# Tuning a minibinder against nicotinamide-nucleotide adenylyltransferase

The target is nicotinamide-nucleotide adenylyltransferase from Thermoprotei.

Target sequence: MRQIYTRSFYPGRFQPFHKGHFHAIKYVLDMSREVVIGVTAAQFNFLKDNPFTAGERVEMVKLALGDEHYRRCYVIPLDNVTDNAEWLSMVESKVPRFEAVFTNNVLVELLAKRKGYKVHNIPFKDRENLKGSKIRELMASEKPWRHLIPEPVARFIDEIDGEERIRKLYKAERIPLP

Starting binder sequence: MSTPADEAEKAELRRQIRQALRQAINAILQGGDDDDDEDRLRDAAEALKETDEVMPGRSVAEVRRFLRFVRRRFGLPQ

This is the structural model for those sequences.
């Protein structure tokens, strides 16, 4: 009874993937047989706000979900486009057909409603701690962050030296304003 | 010591900064599920305010440095 959609769409940036994202994807899977997970801003990487590549973020999603949930998902990198009004059309051209959109993002919600999709907001879990910017700041300052991340993802971040990458990116972006 | 040529160059640089910041805001909004968009949007809005209220009083070199900073901060081409 809770699964009312054959396939739904959930876009996220995952910089990095954290436990809040896992909660959100499970919420979508409780209402949907399959989910298209859009890995957004896919062309951005090695930047303070976007330290991880799209390929790394795809790996994070796979590792977080495990076989049971992952087999129900399509994980597709999605580049940003210049014209916001064309963003959802670009998505439609690149991903399998979907019936509903699960998002808390204002632009995605507006575009989806305009095209006639069902739109669902997702309940937040521990919003004050489960934020990408906070997690990246913890990594940059070498403070504890692993408890905010699914364990397989945290191990992957260690394997790619993600903490050091973020620390260096924070240092590189401290050029003073005039 | 600001010349008319310097003021014209600064105006063009400020136009480029505003264009870059609009691109950055659009890129943030295309990010999908809410993550740290509020912080990034606030940074972009503050940079727009600085462009309009602070940069007119700065040198050409300072405005050019600010454009480079904006592009780097928001992952835009140099």
């Amino acid at each position: 009874m809770r699964q009312i959609y054959t396939r739904s769409f959930y876009p996220g940036r995952f910089q990095p993937f954290h436990k809040g994202h896992f909660h959100a994807i499970k919420y979508v899977l409780d209402m949907s047989r399959e989910v298209v997970i859009g890995v957004t801003a896919a062309q951005f990487n090695f930047l303070k706000d976007n330290p991880f590549t799209a390929g790394e973020r795809v790996e994070m999603v796979k590792l977080a979900l495990g076989d049971e949930h992952y087999r129900r998902c399509y994980v597709i990198p999605l580049d940003n486009v210049t014209d916001n009004a064309e963003w959802l059309s670009m998505v439609e051209s690149k991903v399998p057909r979907f019936e509903a959109v699960f998002t808390n993002n204002v632009l995605v919600e507006l575009l989806a409603k305009r095209k006639g999709y069902k739109v669902h907001n997702i309940p937040f879990k521990d919003r004050e701690n489960l934020k990408g910017s906070k997690i990246r700041e913890l990594m940059a300052s070498e403070k504890p962050w692993r408890h905010l991340i699914p364990e397989p993802v945290a191990r992957f971040i260690d394997e790619i030296d993600g903490e050091e990458r973020i620390r260096k990116l924070y240092k590189a972006e401290r050029i003073p304003l005039p | 010591m600001s010349t008319p040529a310097d003021e014209a160059e600064k105006a063009e640089l400020r136009r480029q900064i505003r264009q870059a910041l609009r691109q950055a805001i659009n890129a943030i909004l295309q990010g999908g599920d809410d993550d740290d968009d509020e912080d990034r949007l606030r940074d972009a809005a503050e940079a727009l305010k600085e462009t309009d209220e602070v940069m007119p009083g700065r040198s050409v070199a300072e405005v050019r440095r600010f454009l480079r900073f904006v592009r780097r901060r928001f992952g835009l081409p140099q």

All structures and binding outcomes here are computed predictions, not measurements.

## The binder's loop after helix 1

The first candidate carries D36N, a change that seems to hurt predicted binding. In the starting design, this loop aspartate forms salt bridges with the target's R13 and R136 and hydrogen-bonds to the backbone of target S133. With asparagine, the prediction is too uncertain to say what replaces those contacts. The two side chains are similar in shape, so losing the negative charge beside the arginines is the likely cause. The starting design remains the reference, the best design so far, on which each new candidate is built and against which it is judged.

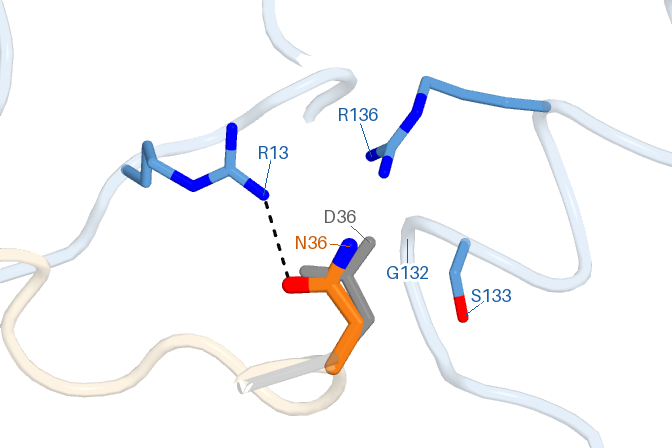
D36N, with the old side chain in gray, the new one in orange, and target residues R13, G132, S133 and R136 in blue. Throughout, dashed lines are the polar contacts of just the one model drawn; some don't hold up in repeat predictions, and the text doesn't count them.

The next candidate makes the same swap nearby, D33N, and its predicted effect on binding is positive. The binder's D33 hydrogen-bonds to target Y10 and pairs its backbone with that of target P11. N33 gives up the Y10 hydrogen bond but keeps the backbone pairing, rests against target Y10 and T103, and adds hydrogen bonds to T103 and the target backbone at P11, F102 and N104. An amide can donate hydrogen bonds to backbone carbonyls, which a charged carboxylate cannot, and that probably explains the gain. Although binder F69 loses contact with target L177, D33N joins the reference.

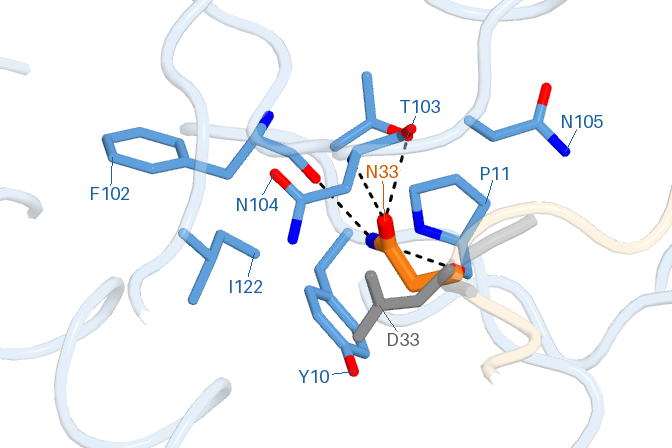
D33N among target residues Y10, P11, F102, T103 and N104.

## The face of helix 1

Once A27F is in the sequence, affinity is expected to be higher. The binder's A27 offers only a backbone hydrogen bond to target N80, whereas phenylalanine lays its ring against the target's F44 and N80. The ring plausibly covers surface that a methyl group cannot reach. Elsewhere, binder Q30 gains a hydrogen bond to target N80, and binder R40 loses its salt bridge to target D49. A27F is carried forward.

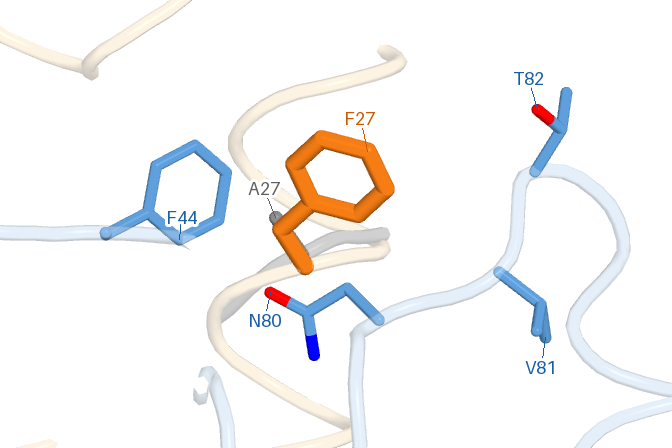
A27F beside target residues F44, N80, V81 and T82.

## Helices 2 and 3, the target's tail and its D49 loop

R65A and F74Y arrive together in helix 3, and the pair seems to help predicted binding. Both sit at the fringe of the interface. Binder R65 grazes L177 in the target's C-terminal tail, and A65 grazes the neighboring P176. Binder F74 brushes target F44, while Y74 brushes both F44 and L47. The salt bridge from binder R40 to target D49 also returns. These light contacts do not clearly explain the gain, and neither mutation can be credited alone. Both enter the reference.

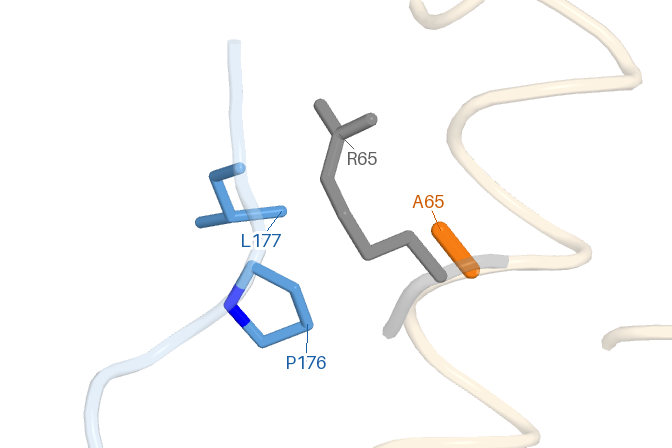
R65A near target residues P176 and L177.

The modelled effect of E50I, in helix 2, is about neutral. The glutamate has no lasting contact with the target, while isoleucine leans on target L177, and binder A65 settles against target P176. Pairing two nonpolar side chains makes chemical sense, but here it brings no clear benefit, so the reference stays as it is.

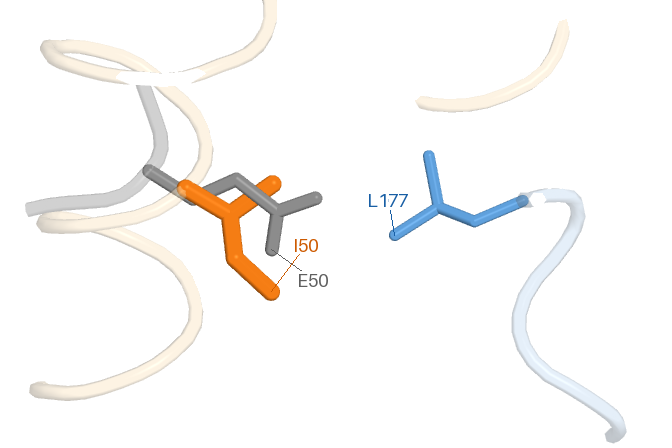
E50I next to target residue L177.

With M55Q in helix 2 and R73E in helix 3, predicted affinity is far lower. The binder's R73 forms a salt bridge with target D49, though it also lies near the positive charge of target K48. Glutamate turns the attraction to D49 into a meeting of negative charges. Binder Q55 reaches target P178, where methionine had no stable partner, and binder G31 gains a backbone hydrogen bond with target R13. The charge reversal is the more obvious suspect, but it is not tested alone. Neither mutation is kept.

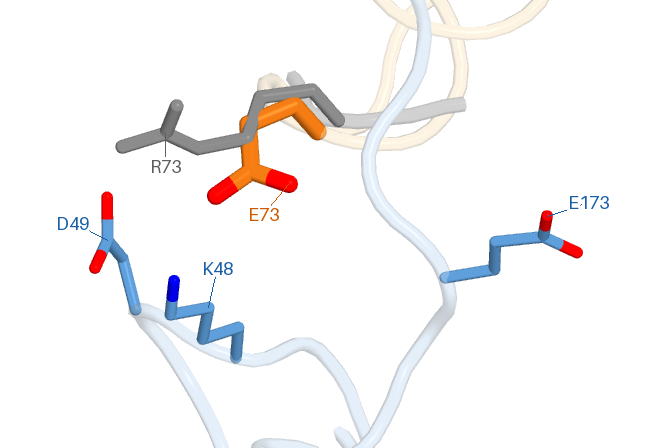
R73E with target residues K48, D49 and E173.

The combination of M55V and E62V seems to hurt modelled binding. In helix 3, the binder's E62 rests against target P178, whereas the shorter valine only skims target P176 and L177. Binder V55 makes just a glancing contact with that leucine. Binder R58 picks up contact with target P178, and binder R73 moves away from target K48. The short, branched valines may fit the tail poorly or suit the helices less well, though the contacts do not settle this. The reference is unchanged.

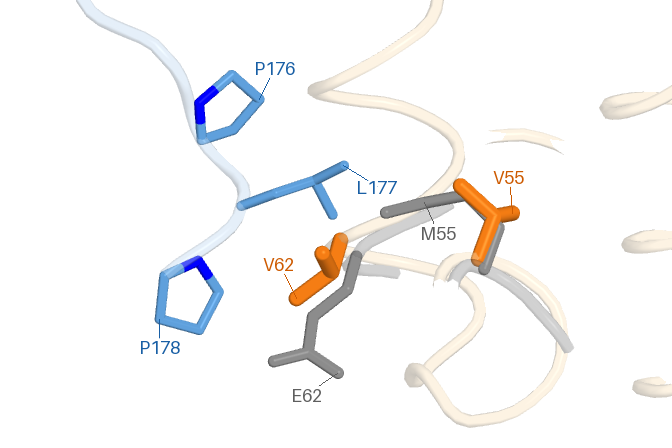
E62V and M55V beside target residues P176, L177 and P178.

The next candidate pairs A47F with E50I in helix 2, and the computed effect on binding is positive. Neither original residue holds a contact with the target. Now binder I50 lies against target L177, and F47 lightly touches target I175. Binder D39 and R58 also settle against target S133 and P178, respectively, while target D49 loses its salt bridge to binder R40 and gains an acidic neighbor in binder D43. Since E50I alone is about neutral, A47F appears to make the difference, either by itself or by forming a nonpolar patch with I50. Both are carried forward.

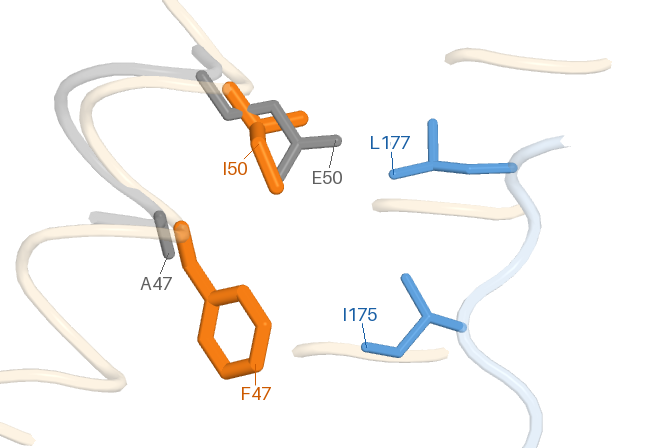
E50I and A47F with target residues I175 and L177.

Once V54E and Y74R are in place, affinity is predicted to be much lower. Binder position 54, in helix 2, grazes target L177 before and after. At position 74, arginine trades the tyrosine's light contacts with target F44, L47 and D49 for a salt bridge to D49. The contacts with the target's tail also rearrange: binder I50, A65 and F66 lose their hold on L177 or P176, while binder F47 and M55 gain contacts there. A new charge beside the nonpolar tail may be disruptive, but the two mutations cannot be separated. Both are dropped.

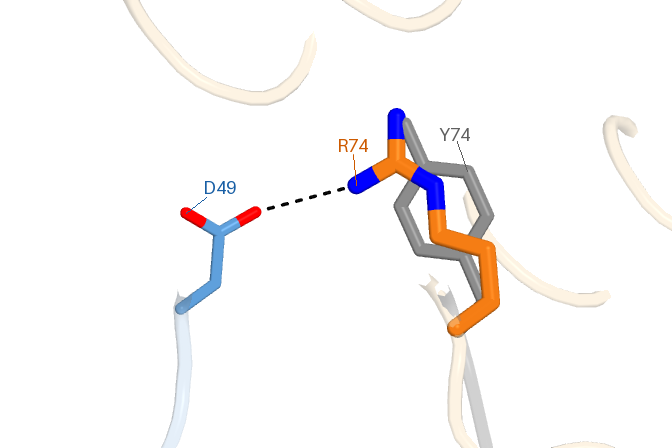
Y74R beside target residue D49.

Two loop mutations, R58H and G75N, seem to hurt predicted binding badly. Binder H58 sits against target P178 just as the arginine does, and N75 presses on target F44 and L47, which glycine only brushes. Binder F47 and F66 also gain contact with target I175, so the contacts do not explain the drop. One possibility is that the loop after helix 3 needs a backbone shape that glycine adopts most easily. The reference keeps R58 and G75.

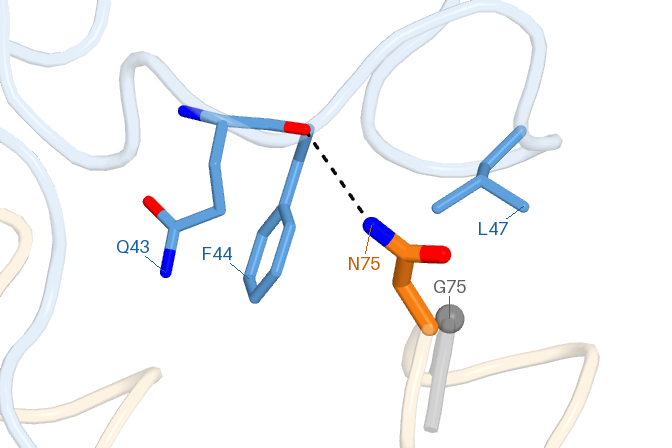
G75N near target residues Q43, F44 and L47.

## Helix 1 and the adjoining loop

The predicted effect of F27H with Q30H is strongly negative. The binder's Q30 nestles against target N80, V81 and W87, hydrogen-bonding to the V81 backbone and to N84. Histidine keeps those bonds but shifts from N80 and W87 toward target T82, D83 and N84. Binder H27 still meets target F44, now with a more polar ring. Meanwhile, binder N26 loses target N84 and binder Q23 loses target T82, although helices 2 and 3 gain some contacts. The pair probably disturbs how helix 1 sits, and it is not kept.

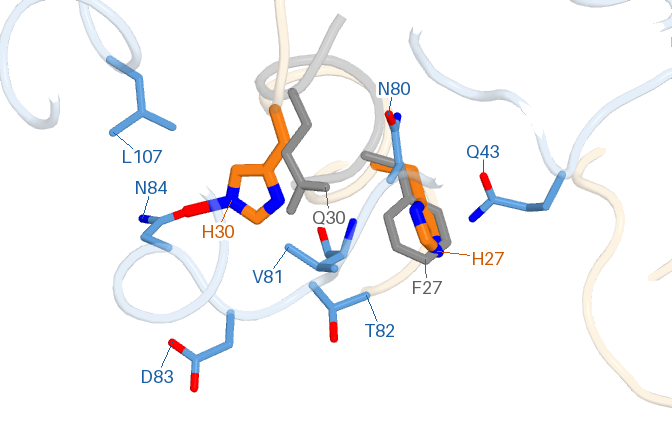
Q30H and F27H with target residues N80, V81, T82, D83 and N84.

When F27H is combined with N33F, expected affinity is far lower. This time binder H27 stays against target F44 and N80 and hydrogen-bonds to N80. The larger change is at binder position 33, where phenylalanine abandons the asparagine's hydrogen bonds and simply rests on target N105. Binder Q23 and L29 also lose touch with target T82 and L107, respectively. The missing hydrogen bonds are a likely cause, though this candidate alone cannot assign the blame. The reference stands.

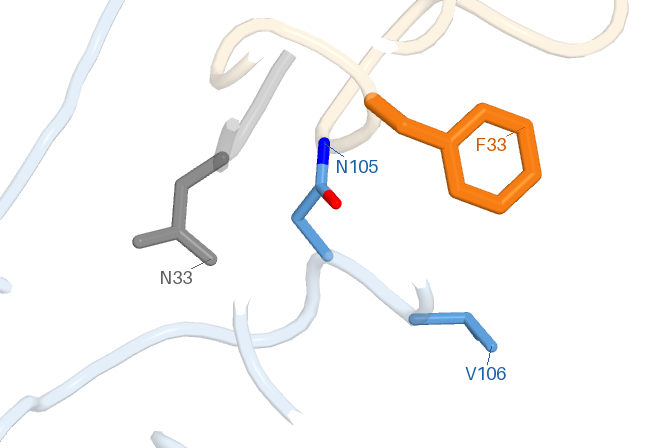
N33F near target residues N105 and V106, with the old binder overlaid on the new pose.

The Q23L change in helix 1 seems to do next to nothing for predicted binding. Glutamine and leucine both lie against target T82, and binder N26 adds a hydrogen bond to that residue's backbone. This contact apparently does not depend on the glutamine's amide. The reference retains Q23.

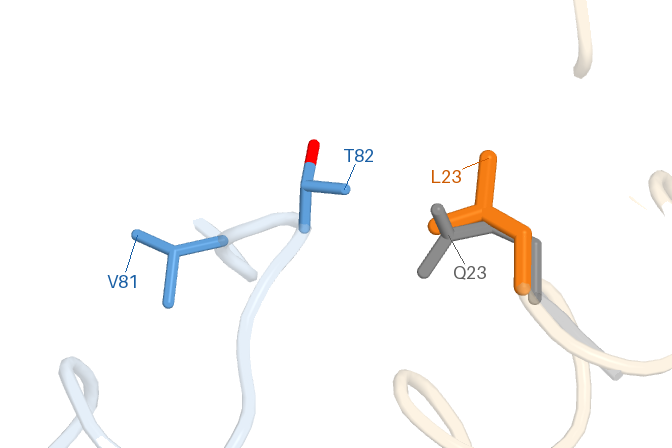
Q23L beside target residues V81 and T82.

The computed effect of N33F on its own is strongly negative. The ring touches target N104, but the hydrogen bonds to target P11, F102, T103 and N104 are gone. The returning salt bridge between binder R40 and target D49 does not compensate. N33F is therefore enough for a large predicted loss without F27H, probably because this site suits a small polar group that can bond to exposed backbone. N33 stays.

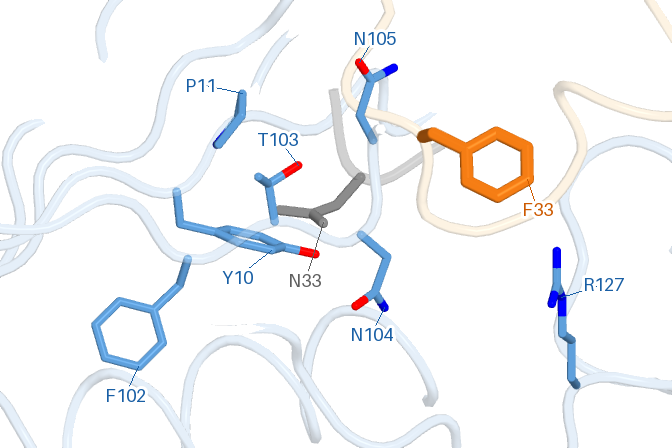
N33F among target residues Y10, P11, F102, T103 and N104.

Once Q23H and Q30H are in helix 1, modelled affinity is much lower. Binder H23 keeps the contact with target T82. Binder H30 still hydrogen-bonds to the target's V81 backbone and N84, but leaves N80 to lie against D83, N84, W87 and L107. Binder N26 turns from target N84 to T82, and binder L29 loses target L107. Both candidates containing Q30H pull binder N26 off target N84, which suggests that the rigid ring displaces its neighbors, although Q30H is never tested alone. Neither mutation is adopted.

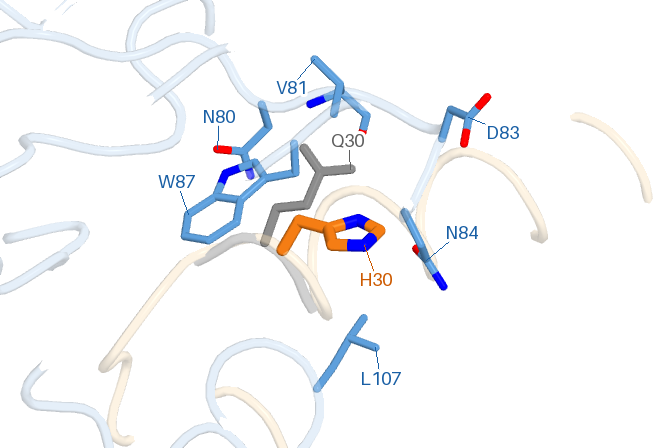
Q30H with target residues N80, V81, D83, N84, W87 and L107.

Combining N33W in the loop with R73N in helix 3 seems to hurt predicted binding severely. Tryptophan leans on target N104 and F124 but, like phenylalanine, forfeits the hydrogen bonds of binder N33. The reference's R73 forms salt bridges with target D49 and E173, whereas the short, neutral N73 only grazes target L47 and E173. Either loss could matter, and new contacts from binder F47 and F66 to target I175 do not make up for them. The reference is unchanged.

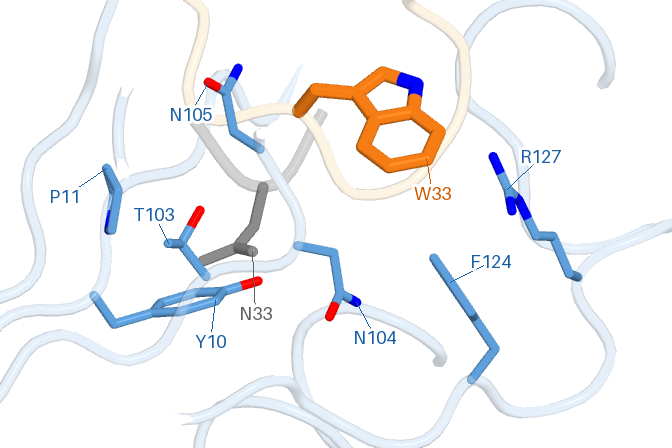
N33W among target residues Y10, P11, T103, N104 and F124.

## The whole interface

The best design carries A27F, D33N, A47F, E50I, R65A and F74Y. It is predicted to bind far better than the starting design, and its interface is modelled with confidence.

Final binder sequence: MSTPADEAEKAELRRQIRQALRQAINFILQGGNDDDDEDRLRDAAEFLKITDEVMPGRSVAEVRAFLRFVRRRYGLPQ

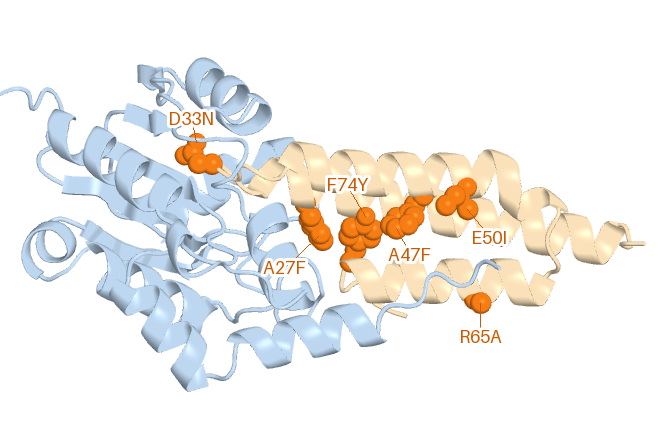
The final complex, with the target in pale blue, the binder in pale orange and the side chains that differ from the start as orange spheres.

The predictions favor a polar binder loop with specific chemistry at two positions. Position 33 does best with asparagine, whose amide bonds to the target around P11 and F102 to N104. Aspartate is weaker there in the predictions, and candidates with large aromatic rings fare far worse. Position 36 shows the reverse preference, favoring aspartate over asparagine beside target R13 and R136.

On binder helix 1, the favored arrangement is phenylalanine at 27 against target F44 and N80, with glutamine at 30 and asparagine at 26 both bonding to target N84. Histidine at 30 is best avoided, while position 23 accepts glutamine or leucine.

Along the target's tail, the predictions favor a nonpolar binder surface, with F47 and I50 together near target I175 and L177, and A65, F66 and F69 around target P176. They also favor keeping the binder's positive R73 within reach of target D49 and E173. The binder's V54, M55, R58, E62, Y74 and G75 are safest left as they are, though the evidence for these and for R73 comes only from paired mutations. An added contact or salt bridge is not reason enough to accept a mutation, especially when neighboring residues lose theirs.